The surface that the nanobody covered on the deoxyribonuclease NucA/NucB, from Pseudonocardiaceae, centred on a short helix near the N-terminus. This helix presented a ridge of aliphatic side chains, flanked by loops bearing acidic residues. Beside it, a second helix and a stretch near the C-terminus completed the site.

Target sequence: MSTKTKSGLLPILIIGGIVIATTQTDIGQEVLDLIGIGESEAGGILVPPAFRDRVKECAPEQLTKDRRCEDLPVVPIDAEKMPHIARHISMAWSSGQSALLHYEVDQKTRDANNRAVCTPARLAELKPLSCDEYPFKSAKEGGAGASTQGVPIIEQNRQGGAIGRAYTVNQLQDGDEFLVVIINPDKIATGEFEG

Starting nanobody (VHH) sequence: QVQLQESGGGLVQAGGSLRLSCAASGYTVHTAINAWYRQAPGKEREFVAAILWFGYIVYADSVKGRFTISRDNAKNTVYLQMNSLKPEDTAVYYCAARVFSPNGSSDYWGQGTQVTVSS

Computed backbone of the complex, before any changes:
């Protein structure tokens, strides 16, 4: 039994009568790595494996409060509040979209990013749901090639608030990096929103 | 308490098929990562297939096109349909899960079921 971390990373030696006596594969980490999603060492934070070390010293509550891990600005996507947004972002990461993004200050560029993927045809397809984009329109990585999904408007509003607060608290300047993470991963939606 | 119980293993001729089942309790299969691993004698345990909470499926290269992972949420059961079996598929097959909680996640393993493919 591990006594080091109290979440996500505990070695499991005997479950269901199986004795695992060697350096066994950590199923969660191996599978997450294959699909481009990782979990922080302390647990409770999902982020692509390339950035796991950037949040290793921070707990989910700290990220929600500070919007930063050490010197790295963080947008925490709380799956308890935004279950379908969190699902969309995790799928976007699995398709190769980055979790490390760069702030786009220019409103005309942000509007162009939005229109490039939340087109009139796409909006019609998604009605009455809101067109969610990942990467965000407010990131340099937004626009053409971004992933879109229909999400409930209440979650879209909560995401806008989470993003905006992270930008404001960290006083981001144009091109500054920030990391998107998912917290409360047990609350991620398991399917698209159906009403 | 999380429990995973495999069934459906056995002896089968090369080219044949088997379906493994993993009955899960203590968590809901569609909210977790569910996976199959296998271990042949004298070899390291290796990944076979996984299905994630949002429905994404991944396979090891050695089984792509021959094996299919699925789940039945009503029965809380994960399946591995194994077709076109080869002698090198002979192994103990383990059902495994990563279950998320508010405090992080934990991994769980079943007891394993033997699959033997004769030439």
């Amino acid at each position: 039994m591990s006594t080091k971390t109290k979440s996500g990373l505990l070695p499991i030696l005997i479950i269901g009568g199986i004795v695992i006596a060697t350096t066994q594969t950590d199923i969660g980490q191996e599978v997450l790595d294959l699909i481009g999603i990782g979990e922080s060492e302390a647990g409770g934070i999902l982020v692509p494996p390339a950035f796991r070390d950037r949040v290793k010293e921070c707990a989910p509550e700290q990220l929600t409060k500070d919007r930063r891990c050490e010197d790295l600005p963080v947008v925490p996507i709380d799956a308890e509040k935004m279950p379908h947004i969190a699902r969309h972002i995790s799928m976007a990461w699995s398709s190769g979209q980055s979790a490390l993004l760069h702030y786009e200050v220019d409103q005309k560029t942000r509007d162009a990013n939005n229109r490039a993927v939340c087109t009139p045809a796409r909006l019609a397809e998604l009605k009455p749901l809101s067109c969610d984009e990942y990467p965000f329109k407010s990131a340099k990585e937004g626009g053409a090639g971004a992933s879109t999904q229909g999400v409930p408007i209440i979650e879209q509003n909560r995401q806008g608030g989470a993003i905006g607060r992270a930008y404001t608290v960290n006083q981001l300047q144009d091109g500054d990096e920030f990391l998107v993470v998912i917290i409360n991963p047990d609350k991620i939606a398991t399917g698209e929103f159906e009403g | 308490q999380v429990q995973l119980q495999e069934s459906g293993g056995g002896l089968v001729q090369a080219g044949g098929s088997l379906r493994l089942s993993c009955a899960a309790s203590g968590y809901t299969v569609h909210t977790a990562i569910n996976a199959w691993y296998r271990q042949a004698p004298g070899k390291e345990r290796e990944f076979v297939a996984a299905i994630l909470w949002f429905g994404y499926i991944v396979y090891a290269d050695s089984v792509k096109g021959r094996f299919t992972i699925s789940r039945d949420n009503a029965k809380n059961t994960v399946y591995l349909q194994m077709n076109s079996l080869k002698p090198e598929d002979t192994a103990v097959y383990y059902c495994a899960a990563r279950v998320f909680s508010p405090n992080g996640s934990s991994d769980y393993w079943g007891q394993g079921t033997q699959v033997t493919v004769s030439s």

All structures described here were computed, so every effect on binding is a prediction and not a measurement. Residues are numbered sequentially along each chain, without an antibody numbering scheme.

The starting nanobody met the ridge (target Ile27, Val31, Leu32, Leu34 and Ile35) with its framework and all three complementarity-determining regions (CDRs). Each design was made from, and compared with, the best one so far, called the reference. Initially this was the starting nanobody.

## Design 1: CDR2

Ala50→Ser and Val58→Asp changed two binder residues that rested on target Val31 and Ile35, respectively. By the model, this design was less likely to bind, and it was set aside. It had no reliable pose. Polar or charged groups are costly to bury against an aliphatic ridge, which probably contributed, although the two mutations were not tested separately.

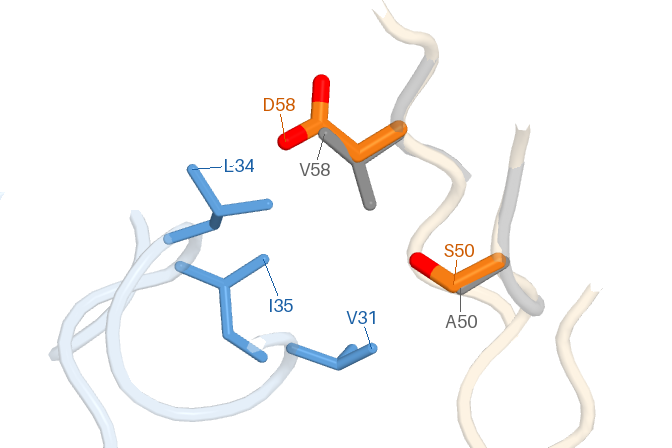
Ala50→Ser and Val58→Asp are laid onto the reference pose near target Val31, Leu34 and Ile35, with old side chains gray, new ones orange and target residues blue. Throughout, dashed lines are the polar contacts of just the one model drawn; the text follows the consensus of the predictions, so the two can differ.

## Design 2: CDR3

Arg98→Val replaced a residue that formed salt bridges with target Asp26 and Glu39 and lay against Gly28. Predicted binding was about the same, and the reference was kept. The nanobody adopted a different pose, with its valine against target Ile27. Nonpolar contact may have offset the lost salt bridges, though the altered pose made this uncertain.

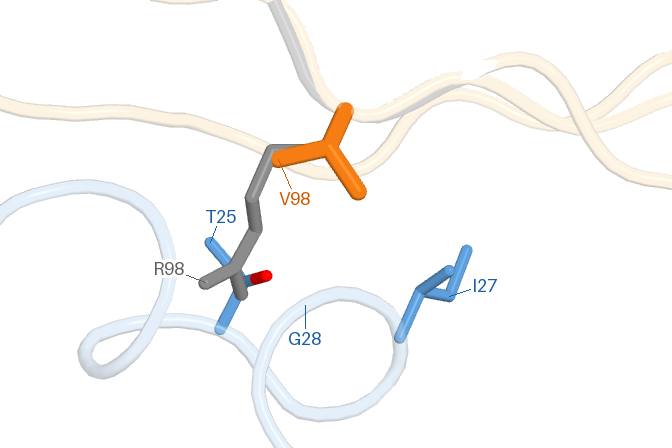
Arg98→Val is shown near target Thr25, Ile27 and Gly28, with the old binder laid onto the new pose.

## Design 3: CDR3

Ser106→Trp and Asp107→Phe introduced adjacent aromatic rings. The serine had no consistent partner, whereas the aspartate touched target Ile27 and hydrogen-bonded to its backbone, close to the like charge of target Asp26. The pair made binding less likely in the model and was dropped. No dependable complex emerged, possibly because of the added bulk or because a phenylalanine side chain cannot form that hydrogen bond.

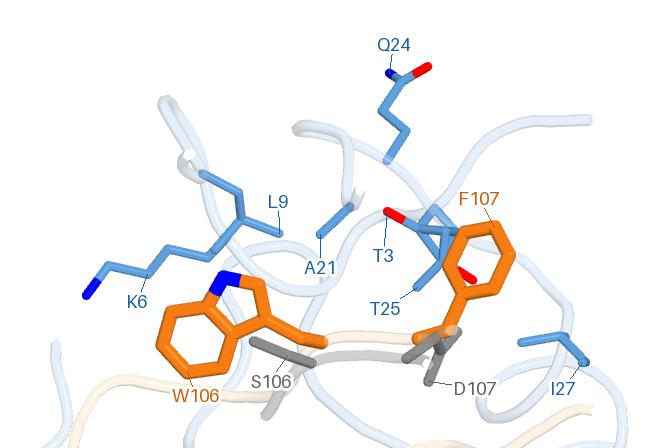
Ser106→Trp and Asp107→Phe are shown with target residues including Gln24, Thr25 and Ile27.

## Design 4: CDR1 and CDR3

His30→Trp enlarged a CDR1 residue that leaned on target Thr190, while Ser106→Asn altered one with no lasting target contact. The model rated the design less likely to bind, so the reference stood. Its placement was uncertain. Tryptophan may have been too large for this edge of the site, but an effect of the asparagine on CDR3 could not be excluded.

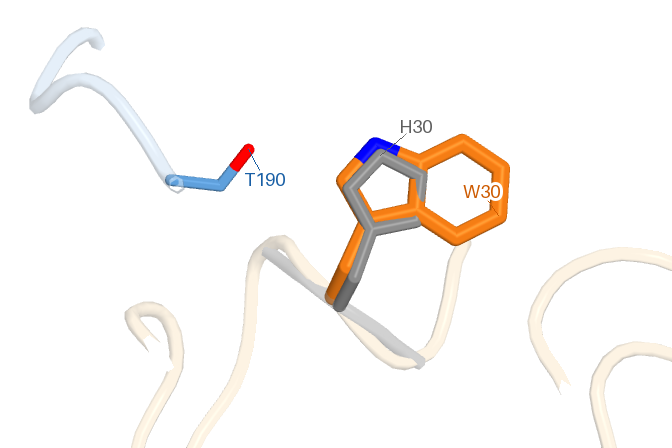
His30→Trp is laid onto the reference pose beside target Thr190.

## Design 5: CDR3

Gly104→Ser added a side chain where the binder only grazed target Glu39, Gly43 and Gly44. This single mutation lowered the modelled likelihood of binding and was not retained. There was no settled pose whose contacts could explain the result. Glycine permits backbone angles that other residues disfavor, and the loop may have needed that freedom.

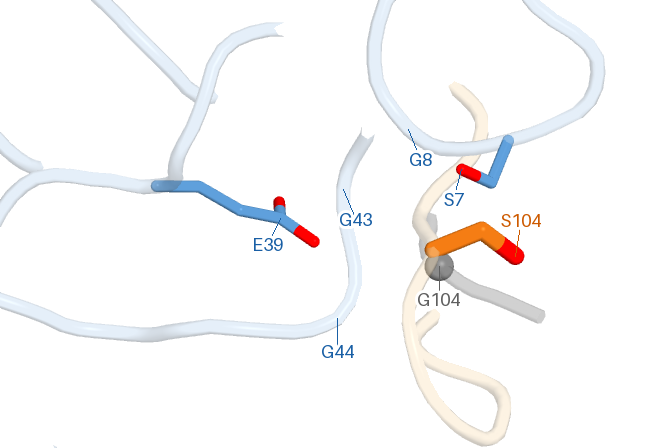
Gly104→Ser is laid onto the reference pose near target Glu39, Gly43 and Gly44.

## Design 6: CDR3

Pro102→Ala replaced a residue in marginal contact with target Asp186, and Asp107→Glu lengthened the acid bonded to the backbone of target Ile27. The result was less likely to bind, by the model, and was discarded. It could not be positioned with confidence. Glutamate kept the negative charge while perhaps spoiling the hydrogen-bond geometry, and losing proline may have loosened the loop.

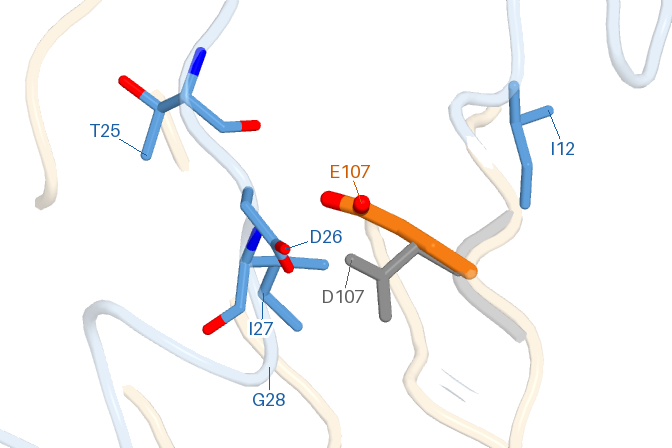
Asp107→Glu is laid onto the reference pose near target Asp26, Ile27 and Gly28.

## Design 7: CDR3

Asp107→Arg, made alone, reversed the charge of the residue that sat near target Asp26 and bonded to the Ile27 backbone. Binding was predicted to be less likely, and the reference was unchanged. The model found no convincing arrangement. A complementary charge was evidently insufficient, probably because arginine was too long to occupy the aspartate's place against the backbone.

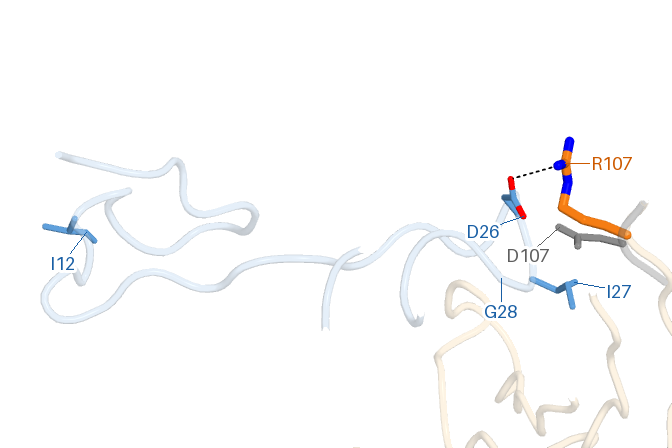
Asp107→Arg is shown with target Ile12, Asp26, Ile27 and Gly28.

## Design 8: CDR1 and CDR3

Ile33→Asn changed a CDR1 residue packed against target Val31 and Leu32, and Ser105→Arg replaced a hydrogen-bond partner of target Glu39. According to the model, the combination was less likely to bind, and it was not carried forward. Its pose remained unresolved. Placing an amide on the hydrophobic ridge was a plausible cause, although this design alone could not apportion the effect.

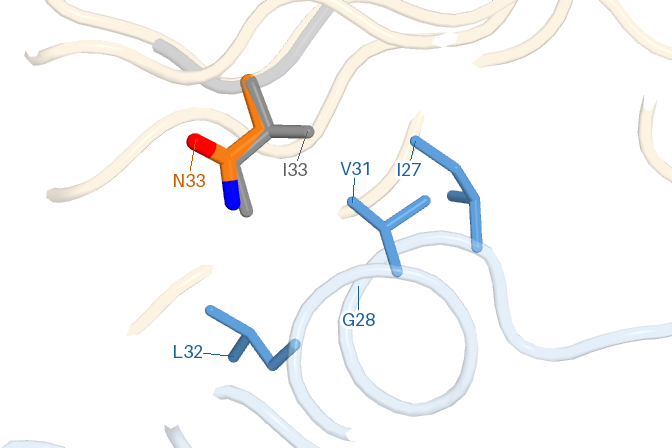
Ile33→Asn is laid onto the reference pose near target Val31 and Leu32.

## Design 9: CDR2 and CDR3

Tyr56→Lys was combined with Ser105→Arg. The tyrosine had rested on target Ile35, and the serine had hydrogen-bonded to target Glu39. This design was predicted to bind far more tightly and became the reference.

In a shifted pose, binder Lys56 kept the contact with Ile35 and reached target Ser94 on the second helix. Binder Arg105 formed salt bridges with target Asp26 and Glu39 and a hydrogen bond to the Glu41 backbone. A long cationic side chain plausibly suited these acidic loops, while lysine's aliphatic stem could still cover the ridge. Neither mutation could be credited alone, but the presence of Arg105 here pointed to Ile33→Asn as the liability in design 8.

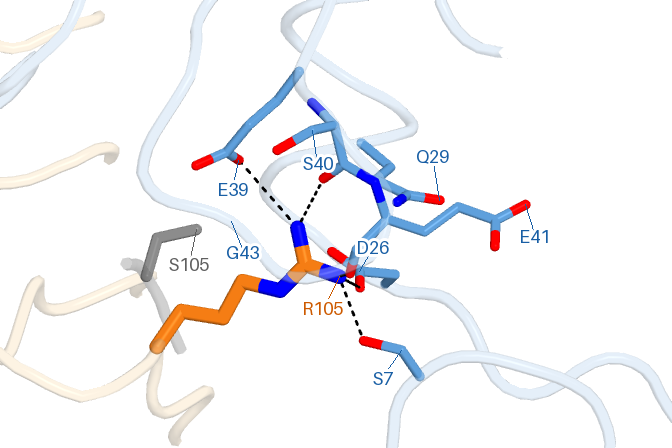
Ser105→Arg is shown with target residues including Asp26, Glu39 and Glu41.

## Design 10: CDR3

Asp107→Asn exchanged the acid near target Asp26, bonded to the Ile27 backbone, for an amide of similar size. Tighter binding was predicted, and the design replaced the reference. Asparagine preserved both the hydrogen bond and the packing on Ile27, so relief of charge repulsion without a change of shape was the likely benefit. The gain came even though binder Arg98 lost its salt bridge to Asp26, and binder Phe54 lost its backbone hydrogen bond to target Arg87 and its contact with Ser90.

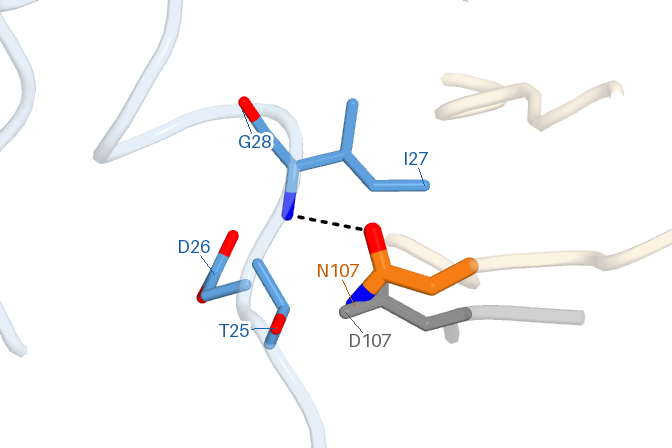
Asp107→Asn is shown with target Thr25, Asp26, Ile27 and Gly28.

## Design 11: CDR1 and CDR3

Thr31→Asn altered a residue then touching target Thr190. Arg98→Tyr replaced one that lay over target Ile27 and Gly28 and formed a salt bridge with Glu39. The nanobody was predicted to bind more tightly, and both mutations passed into the reference.

Binder Asn31 had no steady partner, whereas Tyr98 covered the same helix residues as the arginine and hydrogen-bonded to Glu39. Elsewhere, binder Trp53 gained packing and a hydrogen bond to the backbone at target Pro185 while leaving Leu46, and binder Phe54 recovered its bond to target Arg87. A rigid ring with a polar tip may have suited this boundary between ridge and acidic loop, though its contribution was not isolated.

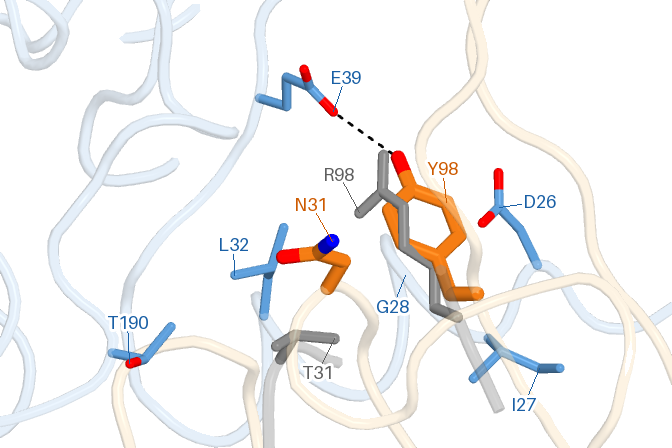
Arg98→Tyr and Thr31→Asn are shown with target residues including Ile27, Gly28, Glu39 and Thr190.

## Design 12: CDR2 and CDR3

Phe54→Met replaced a ring that contacted target Arg87, Ser90, Met91 and Ile188, and Tyr108→Ser shortened a residue that merely brushed target Ile27. Predicted to bind more weakly, the design was set aside. Methionine touched only Arg87 and Met91 and lacked the backbone hydrogen bond, while the serine remained peripheral. Binder Trp53 and Lys56 also lost target Pro185 and Met91, respectively. Despite some new contacts elsewhere, reduced packing around CDR2 seemed the likeliest explanation.

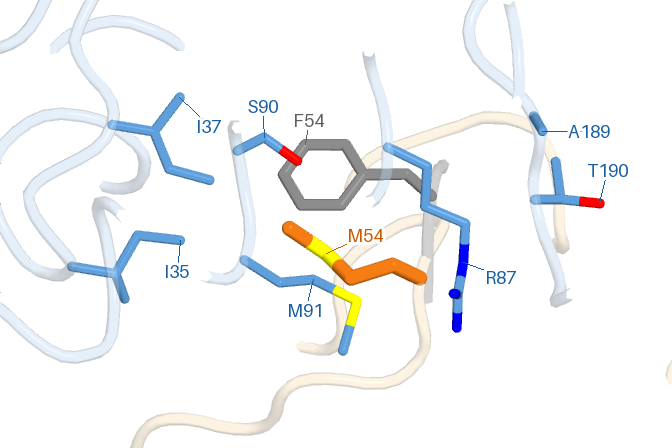
Phe54→Met is shown with target residues including Arg87, Ser90 and Met91.

## Design 13: CDR2 and CDR3

Gly55→Leu added a side chain where the binder skimmed target Arg87 and Thr190, and Asn107→Met replaced the amide bonded to the backbone of target Ile27. The model judged this design far less likely to bind, and it was dropped. No trustworthy pose was obtained. Methionine could not be expected to reproduce the hydrogen bond, and leucine may have strained the CDR2 turn.

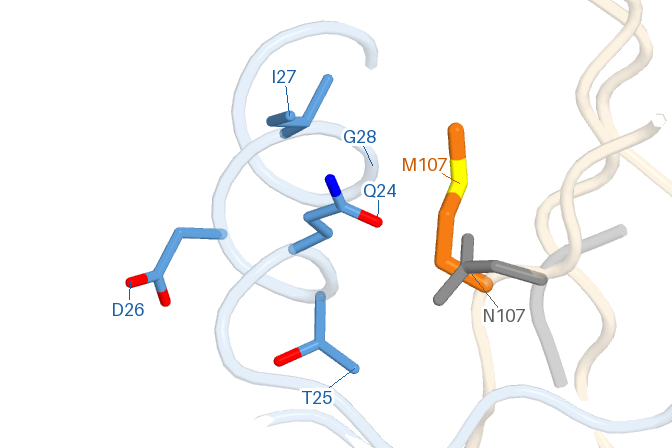
Asn107→Met is shown with target Gln24 through Gly28.

## Design 14: CDR2 and CDR3

Trp53→Phe was paired with Asn107→Leu. The tryptophan had packed against target Leu32, Pro185 and Ile188 and bonded to the Pro185 backbone, while the asparagine had held the backbone of target Ile27. Much weaker binding was predicted, and the reference stood. In a different pose, binder Phe53 lay on target Met91 and Ser94, with a backbone hydrogen bond to Ser95, and binder Leu107 had no stable contact. Removing hydrogen-bonding side chains at two separate anchors probably cost the nanobody its orientation.

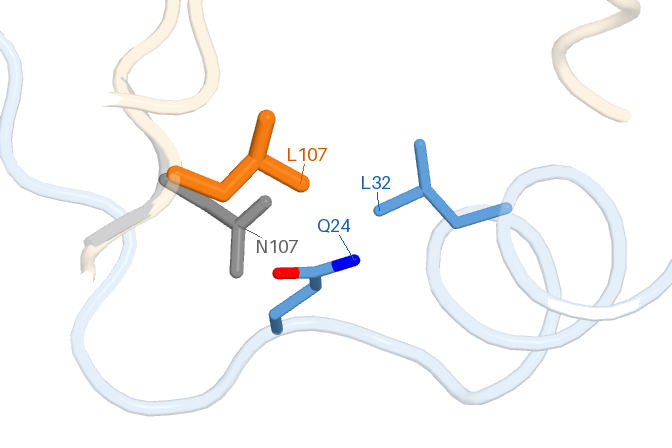
Asn107→Leu is shown with target Gln24 and Leu32, with the old binder laid onto the new pose.

## Design 15: CDR2 and CDR3

Trp53→Phe, at the contact with target Leu32, Pro185 and Ile188, was next combined with Tyr98→Arg, at the contact with target Ile27, Gly28 and Glu39. This design was predicted to bind far more weakly and was not kept. The pose again differed: binder Phe53 moved to target Met91 and Ser94, and binder Arg98 bonded to target Gln29 and touched Leu32. Since arginine had been accommodated in earlier references, the repeated displacement suggested, without proving, that the tryptophan mattered more.

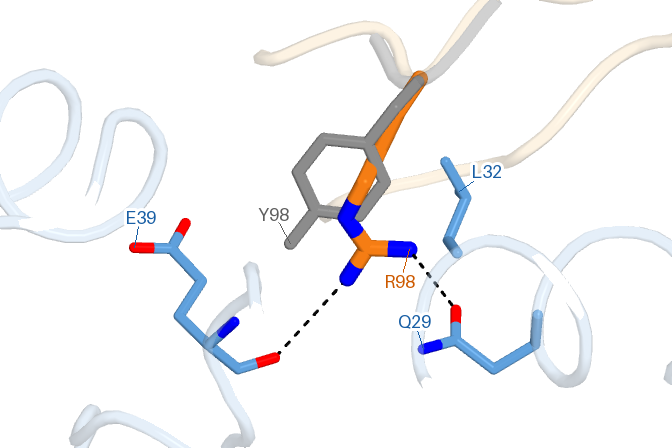
Tyr98→Arg is shown with target Gln29, Leu32 and Glu39, with the old binder laid onto the new pose.

## Design 16: CDR3

Tyr98→Thr and Tyr108→Val exchanged two rings for small branched side chains. The first had spanned target Ile27, Gly28 and Glu39, and the second had scarcely reached Ile27. Predicted binding was far weaker, leaving the reference in place. Threonine touched Gly28 and bonded to its backbone but missed Ile27 and Glu39, and valine stayed marginal. Binder Asn107 lost its bond to Ile27, and binder Phe47 left target Val31. Because valine at position 98 had been neutral in design 2, albeit in another background and pose, small size alone was an incomplete explanation, and Tyr108 may have supported the loop.

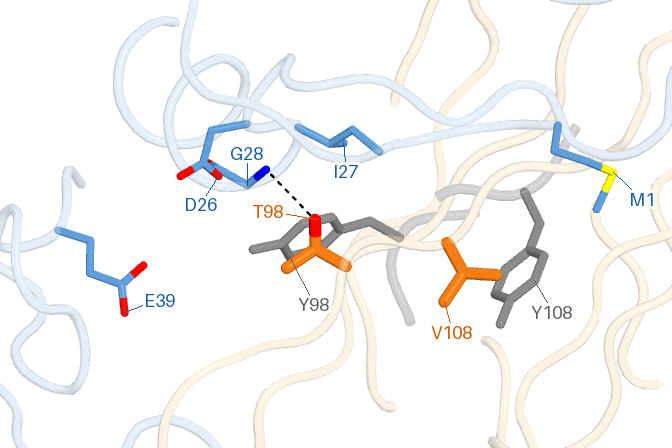
Tyr98→Thr and Tyr108→Val are shown with target residues including Ile27, Gly28 and Glu39.

## Design 17: CDR3

Phe100→Tyr added a hydroxyl to a ring resting on target Asp186. The design was predicted to bind more weakly and was not adopted. Tyrosine kept that contact, reached target Pro185 and hydrogen-bonded to Glu39. However, binder Trp53 lost its packing and hydrogen bond at Pro185, and binder Phe54 lost target Ser90. The new contacts were apparently worth less than those they displaced.

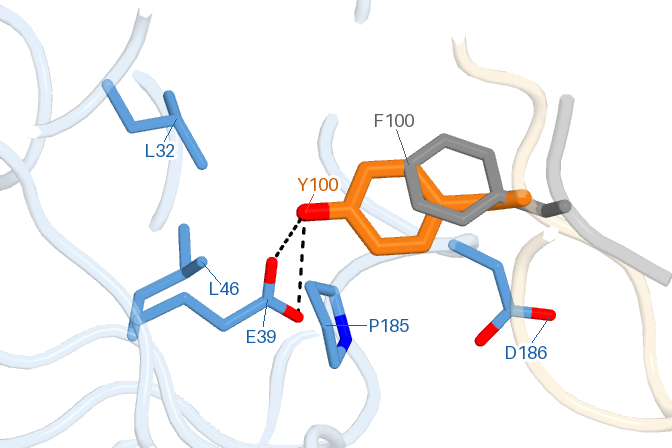
Phe100→Tyr is shown with target residues including Glu39, Pro185 and Asp186.

## Preferences of the target surface

Design 11 ranked highest overall and was predicted to bind far more tightly than the starting nanobody. It carried Thr31→Asn, Tyr56→Lys, Arg98→Tyr, Ser105→Arg and Asp107→Asn.

Final sequence: QVQLQESGGGLVQAGGSLRLSCAASGYTVHNAINAWYRQAPGKEREFVAAILWFGKIVYADSVKGRFTISRDNAKNTVYLQMNSLKPEDTAVYYCAAYVFSPNGRSNYWGQGTQVTVSS

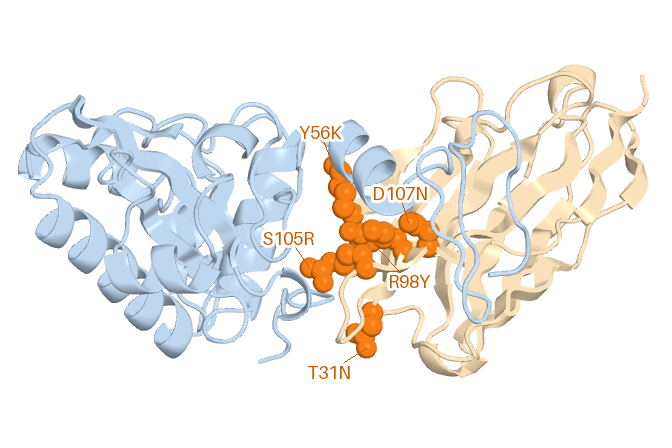
The whole final complex is shown with the target pale blue, the binder pale orange and side chains that differ from the start as orange spheres.

The predictions favored a nonpolar cover for the target's ridge, supplied by binder Ile33, Phe47, Ala50, Leu52, Val58, Ala96 and Trp109, with Tyr37 hydrogen-bonding to target Glu30 alongside. Over the second helix and C-terminal stretch, they favored aromatic residues: Trp53, whose indole could both pack and donate a hydrogen bond, together with Phe54 and Phe100. Binder Lys56 linked the ridge to target Met91 and Ser94. Near the acidic loops, the preferred combination was a long cation at binder position 105 and tyrosine at 98, both engaging target Glu39, with a small neutral amide at 107 against the backbone of target Ile27.

Single mutations argued against arginine at binder position 107, serine in place of Gly104 and a hydroxyl on Phe100. Paired mutations argued, less directly, against polar residues facing the ridge, smaller replacements for Trp53 or Phe54, and longer or hydrophobic residues at 107.